A tryptophan in a loop, just ahead of a strand, is the most distinctive residue at this site on HybE, a [NiFe]-hydrogenase assembly chaperone from Thiotrichaceae. The rest of the site spreads over loops, strands and helices, and a 77-residue minibinder meets it with two helices. Nothing here is measured in a lab: every structure and outcome is computed.

Target (possibly one domain of the protein): MPNEPRVALLVDYFQRIAETQMRDVPILNPQLHVQAIDFQPLADQTWLGVLLTPWFMNLIWLTQVQEAFQLGESRDLQLDSGTYSLQLNYADGIGSFYSASLFSPVLQFTDQATAVLVGEQVLQQLLTPSHNSAAQTSAAKSAKLSRRDFLRGQFS

Starting binder: DAEEFYRRFEELLREYKKLFRRFKRSYQRFIRSARRGNPDGAREFFRAMLEHQDLNDEFQRLFQEYIQYYARRRRRR

Here is the predicted structure of the unmutated complex.
Amino acid sequence: MPNEPRVALLVDYFQRIAETQMRDVPILNPQLHVQAIDFQPLADQTWLGVLLTPWFMNLIWLTQVQEAFQLGESRDLQLDSGTYSLQLNYADGIGSFYSASLFSPVLQFTDQATAVLVGEQVLQQLLTPSHNSAAQTSAAKSAKLSRRDFLRGQFS
Amino acid sequence: DAEEFYRRFEELLREYKKLFRRFKRSYQRFIRSARRGNPDGAREFFRAMLEHQDLNDEFQRLFQEYIQYYARRRRRR
């Protein structure tokens, strides 16, 4: 029953951008639409999920506390598969959140179902211990997923 | 200005196509495994994805710049 209301707000926010500012961009994937994928609570009661749009697929981390936006700020997220650095972001009407780019652009996905499946599988890999990689853990432990995925862009 | 954004998108798209050719096999393996409910290829694809993070970041910055440019232009109409 508990929901994270920011998930629906993010979907609405990016759907509006898809219909306005990004409508005419030629590298959009017309087979895709904005969709939240597998947003779920973590043990610390923050939320993690994947956001898909016609031009990106991003990991989204929603913390419990709204933070003042500061350009370039990042925060480490510790998951069973390793530690990942996510960039602080801001969206009007939603507040602050963290994100990392998984794919940008998303032209390789032939349809919505394939893109959703990829997002689901990436999230599962992030949430699953890297047991078989005991000898192969060096690269994954310090991986950075993204830096500055979204800038707060309000101009008057 | 719009022509400049178009040129920059095309430049990044060319780089994306080069990189995708290099990891295409791991992507195809990942998709096949995922459709069967078996994530065997997911680690290889995930590692390849991390290796291309810089290009993803460049696209994200360009998208954000374009969105801001479009918003400013609309306000002047």

Each variant is made from the best design so far, the baseline, and compared with it. All substitutions are in the binder.

Problem: Would the Y16F variant outcompete the baseline for the target?

Solution: Plausibly not; they look evenly matched. Y16, in the first helix, rests against the target's P105 and hydrogen-bonds to its Q108. Phenylalanine loses that bond but touches both residues, in a shifted pose. The hydroxyl seems dispensable, and the baseline stays.

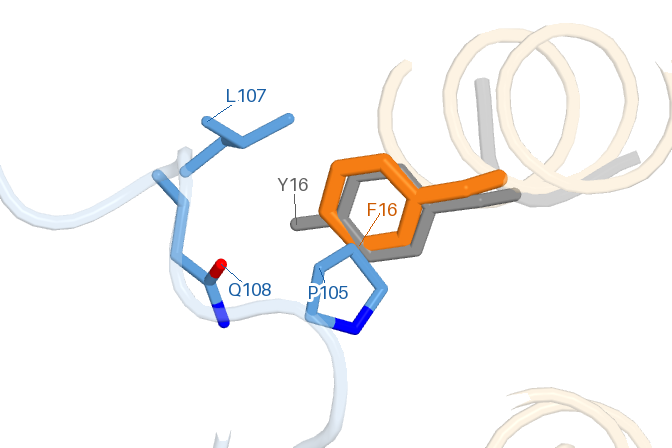
Y16F beside the target's P105, L107 and Q108, with the old side chain gray, the new one orange and target residues blue. Only one of the repeated predictions is pictured each time, with dashes for its possible hydrogen bonds; only those that persist from model to model count as bonds in the text.

Problem: True or false: Q60I changes binding very little.

Solution: False; predicted binding deteriorates sharply. Q60, in the second helix, hydrogen-bonds to the target's N58 and touches its S101 and S104. With isoleucine, the complex cannot be placed reliably. A branched hydrocarbon probably leaves this polar patch without a partner.

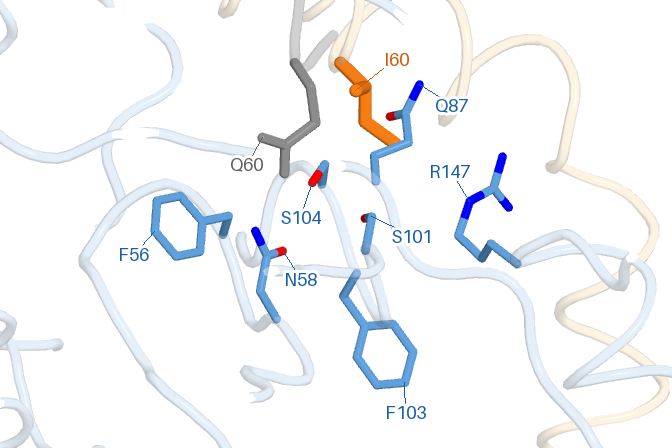
Q60I with the target's N58, S101 and S104.

Problem: Is F59Q expected to keep, gain or lose binding?

Solution: It is likely to lose binding. F59, in the second helix, covers the target's I27, S104 and P105. Glutamine gives up I27 and the binder moves, suggesting that a flexible amide is a poor replacement for the nonpolar ring.

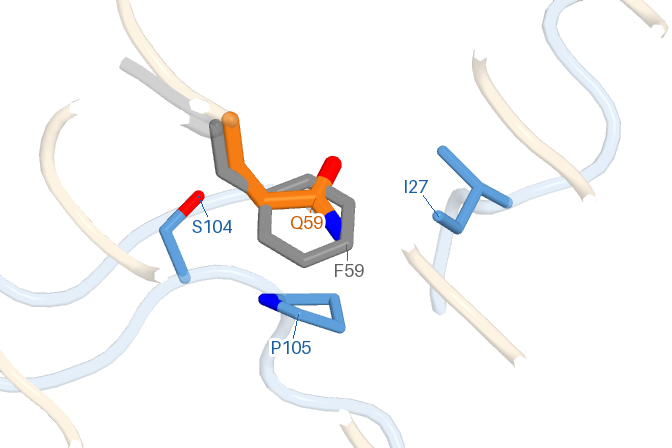
F59Q with the target's I27, S104 and P105.

Problem: What is the call on F59Y: keep, cut or indifferent?

Solution: Cut; modelled binding worsens. Tyrosine retains the ring's contacts, but the binder repositions and its F63 leaves the target's I27. Taken with the glutamine result, this suggests that polar groups fit poorly here.

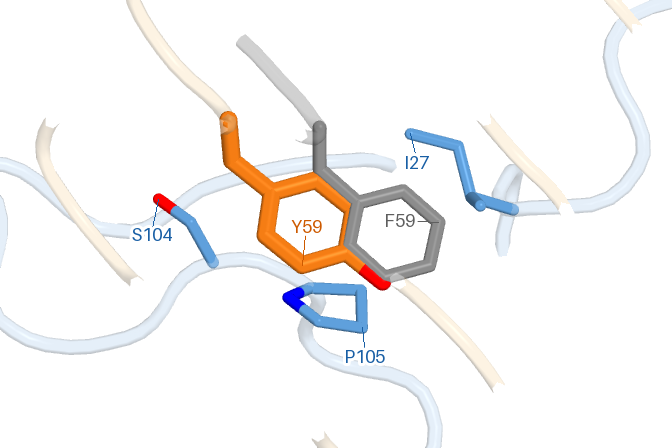
F59Y with the target's I27, S104 and P105.

Problem: Would F9I outcompete the baseline?

Solution: Plausibly not; the prediction is a draw. F9, in the first helix, lies against the target's V25 and I27, while isoleucine reaches only I27. As the binder resettles, its F5 picks up V25, which may compensate. F9 stays.

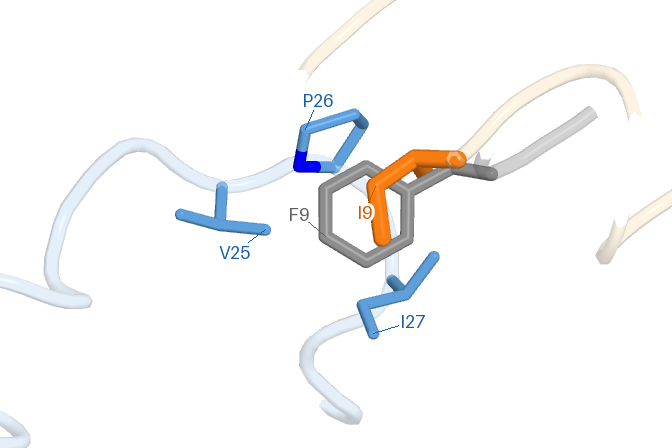
F9I with the target's V25, P26 and I27.

Problem: True or false: R35N makes little difference to binding.

Solution: False; computed binding deteriorates. R35, in the first helix, hydrogen-bonds to the target's T114. Asparagine, probably too short to do so, touches the target's L117 instead. The altered pose adds contacts elsewhere, but they evidently do not cover the loss.

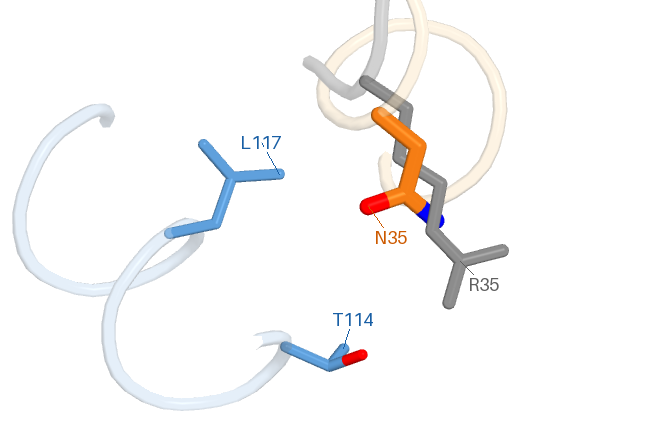
R35N with the target's T114 and L117.

Problem: Should we expect M49A+F63K to keep, gain or lose binding?

Solution: It is likely to lose a great deal. In the second helix, M49 meets the target's L102 and F103, and F63 meets its M22, I27 and W55. The variant yields no trustworthy arrangement. Shrinking one hydrophobic side chain and charging another could each hurt, and the blame cannot be divided.

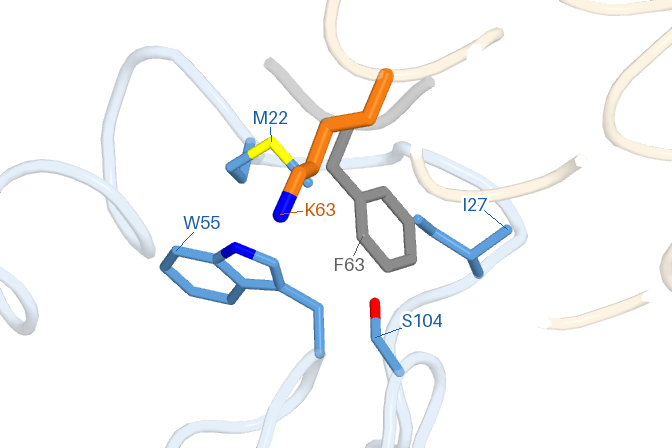
The F63K substitution with the target's M22, I27, W55 and S104.

Problem: Keep, cut or indifferent on R35L?

Solution: Cut; predicted binding worsens. Like asparagine, leucine trades the hydrogen bond to the target's T114 for contact with its L117. The binder's A34 also loses the target's Q121. With both a polar and a nonpolar replacement falling short, arginine's long reach to T114 looks like the useful feature.

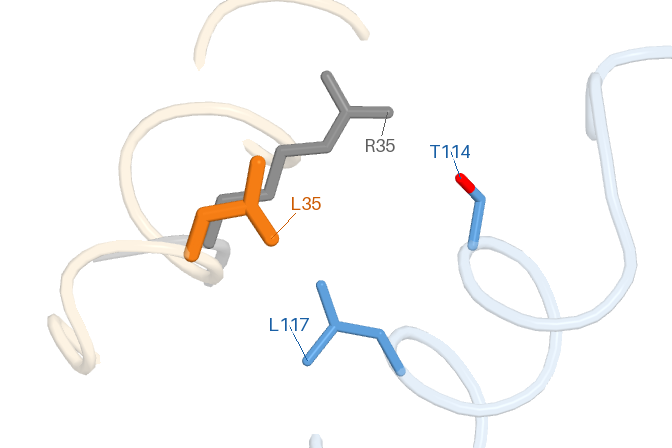
R35L with the target's T114 and L117.

Problem: Would F63Y+Y70R outcompete the baseline?

Solution: Yes, the prediction says it would, and it becomes the baseline. In a shifted pose, Y63 keeps the target's M22 and W55 and swaps its I27 for F56. Farther along the second helix, Y70 touches the target's T20 and Q21, whereas R70 drops T20 and hydrogen-bonds to the Q21 backbone. Aromatic packing and a new bond could both help, but neither substitution is tested alone.

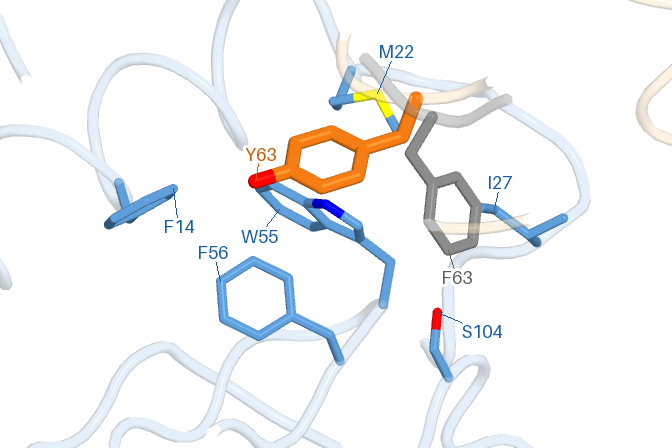
The F63Y substitution with the target's M22, I27, W55 and F56.

Problem: True or false: R43Q leaves binding much as it is.

Solution: True, as modelled. R43, in the second helix, only grazes the target's S133, and glutamine just brushes its H131. There appears to be little interaction to lose, and the baseline stands.

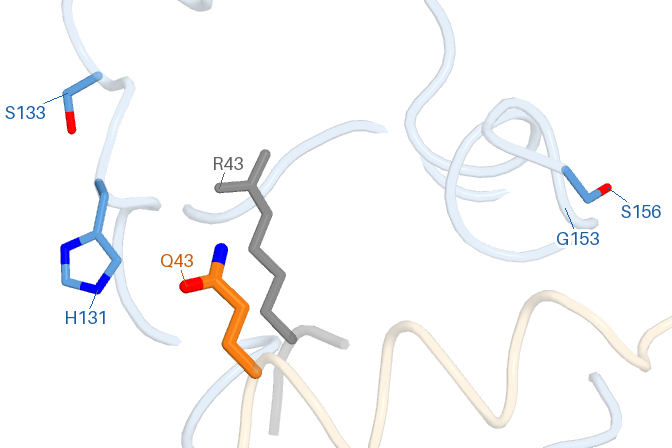
R43Q with the target's H131 and S133.

Problem: Is R43E expected to keep, gain or lose binding?

Solution: It is likely to keep it. Glutamate exchanges the faint contact with the target's S133 for equally faint ones with A135 and Q136. Even reversing the charge hardly registers, as fits a peripheral position. R43 remains.

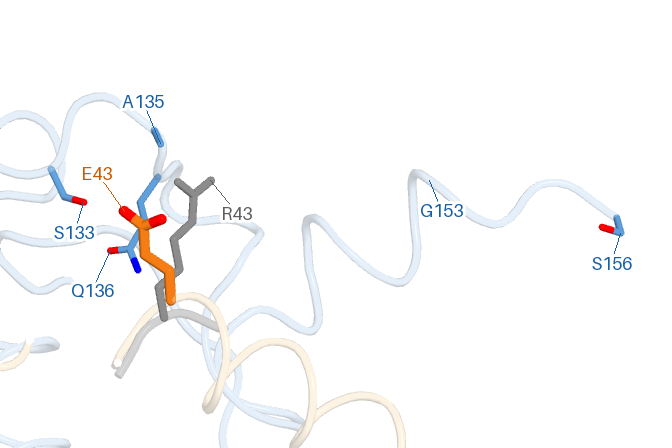
R43E with the target's S133, A135 and Q136.

Problem: What is the call on Y16W: keep, cut or indifferent?

Solution: Keep; predicted binding improves, giving a new baseline. Tryptophan forgoes the hydrogen bond to the target's Q108 but spans its P105, L107 and Q108. Elsewhere, the binder's F46 gains the target's F155 and the binder's F30 loses the target's V118. Since phenylalanine is neutral here, the broader ring probably supplies the gain.

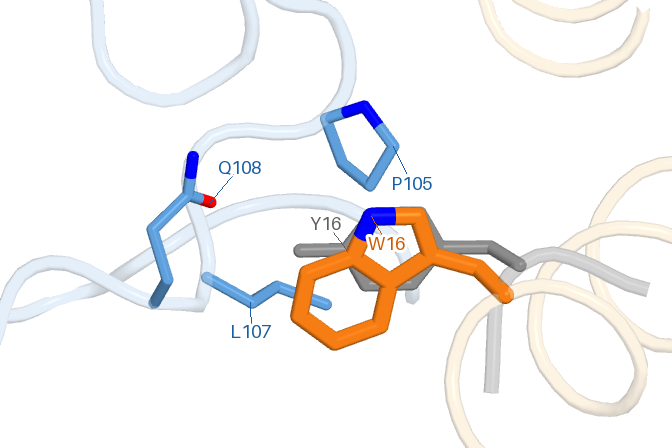
Y16W with the target's P105, L107 and Q108.

Problem: Would L50E outcompete the baseline?

Solution: Plausibly not; they are modelled as evenly matched. L50, in the second helix, touches the target's L151, while glutamate finds no lasting partner. That hydrophobic contact seems to contribute little. L50 stays.

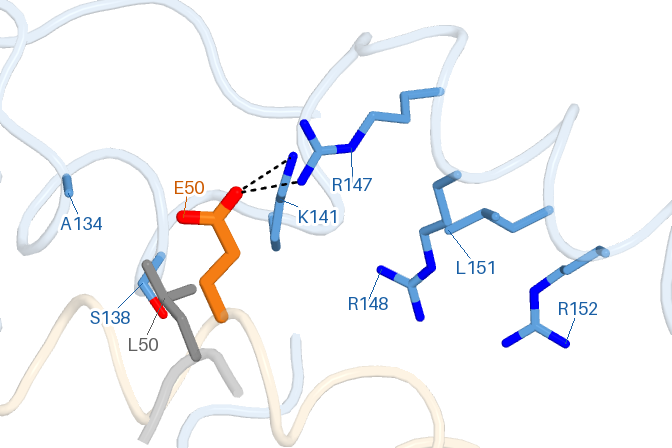
L50E with the target's R147, R148, L151 and R152.

Problem: True or false: A34I changes binding very little.

Solution: True, by prediction. A34, in the first helix, touches the target's L117, and isoleucine extends to its V118 and Q121 as well. The binder's N56 meanwhile loses contact with the target's S104. There is apparently room for bulk but no net reward, so alanine remains.

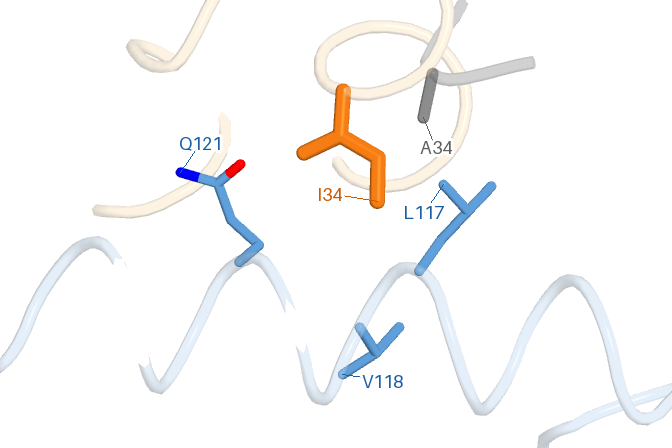
A34I with the target's L117, V118 and Q121.

Problem: Should we expect L50N to keep, gain or lose binding?

Solution: It is likely to keep it. Asparagine touches the target's D149 in place of L151, with mixed gains and losses elsewhere. This position again seems not to need a hydrophobic side chain, and the baseline is unchanged.

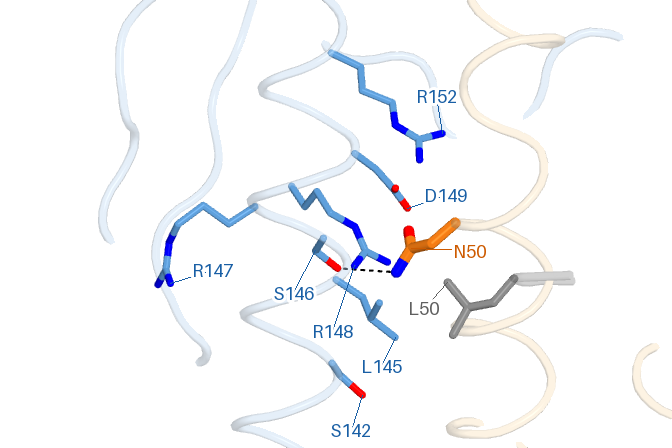
L50N with the target's R148, D149 and R152.

Problem: Keep, cut or indifferent on F9Q?

Solution: Indifferent; computed binding is flat, so F9 stays. Like isoleucine, glutamine holds the target's I27 and releases its V25. The binder readjusts, shedding some contacts while its D57 gains a hydrogen bond to the target's S101. The ring looks optional, perhaps because other contacts can compensate.

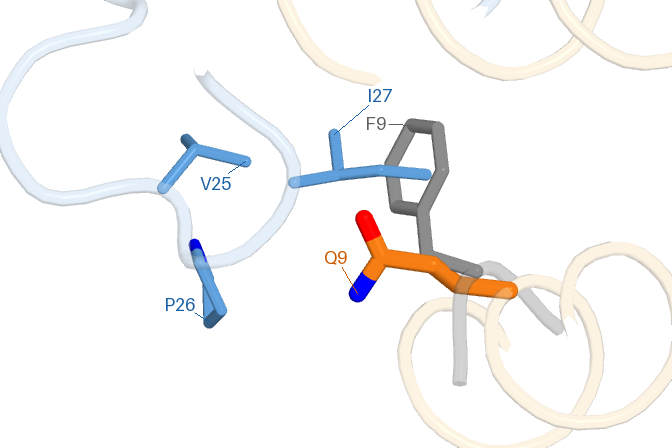
F9Q with the target's V25, P26 and I27.

Problem: Would L13E outcompete the baseline?

Solution: Yes, it is predicted to, and it takes over as the baseline. L13, in the first helix, by now only skims the target's P26 and L107, whereas glutamate settles against its I27 and L107. Perhaps the carbon stem packs while the charged tip stays in water. The contacts do not fully explain why a charge helps beside these nonpolar residues.

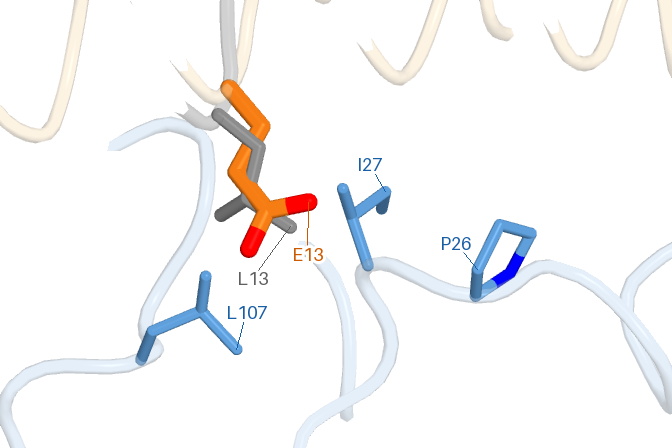
L13E with the target's P26, I27 and L107.

Problem: True or false: I67F has little effect on binding.

Solution: False; modelled binding deteriorates severely. I67, in the second helix, fits against the target's I17, Q21 and M22. Phenylalanine exchanges M22 for the target's R152 and the binder is displaced. Its Q60 loses a hydrogen bond to the target's S104, and its Y63 loses one to the target's W55 backbone. The ring is probably too bulky for this spot.

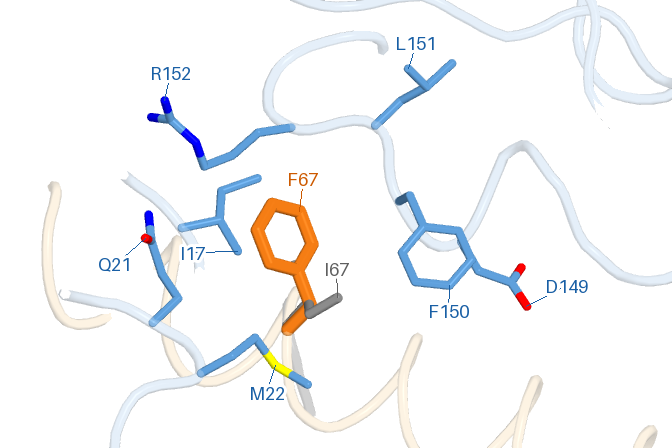
I67F with the target's I17, Q21, M22 and R152, the old binder laid onto the new pose.

Problem: Is Q64N expected to keep, gain or lose binding?

Solution: It is likely to keep it. Q64, in the second helix, has only a glancing contact with the target's N89, and the shorter asparagine has no persistent partner. Little seems to depend on it, and Q64 stays.

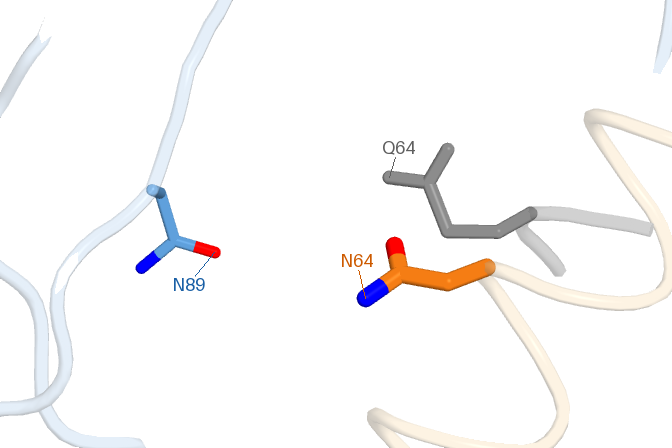
Q64N with the target's N89.

The best design overall carries L13E+Y16W+F63Y+Y70R. It is predicted to bind far better than the starting binder, with a confidently modelled interface.

Final binder: DAEEFYRRFEELEREWKKLFRRFKRSYQRFIRSARRGNPDGAREFFRAMLEHQDLNDEFQRLYQEYIQYRARRRRRR

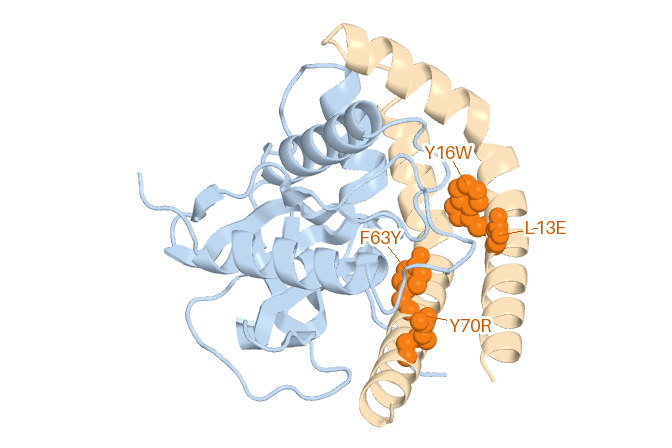
The whole final complex, with the target pale blue, the binder pale orange and side chains that differ from the start as orange spheres.

So what does this target want? Along the binder's first helix, the predictions favor a broad aromatic at 16 over the target's P105, L107 and Q108, glutamate over leucine at 13, and arginine at 35 to reach the target's T114.

Along the second helix, they favor phenylalanine at 59, a hydrogen-bonding glutamine at 60 for the target's N58 and S104, and a compact hydrophobic residue at 67. Y63 and R70 are favored as a pair. In the final model, Y63 bonds to the target's W55 backbone, while R70 bonds to its Q21 backbone and forms a salt bridge with its D24. The binder's Y27 and N56 also bond to the target's backbone, though neither is varied.

Binder positions 9, 34, 43, 50 and 64 tolerate the substitutions tried. The predictions argue against polar groups at 59, isoleucine at 60, a bulky ring at 67, shorter side chains at 35, and alanine at 49 combined with lysine at 63.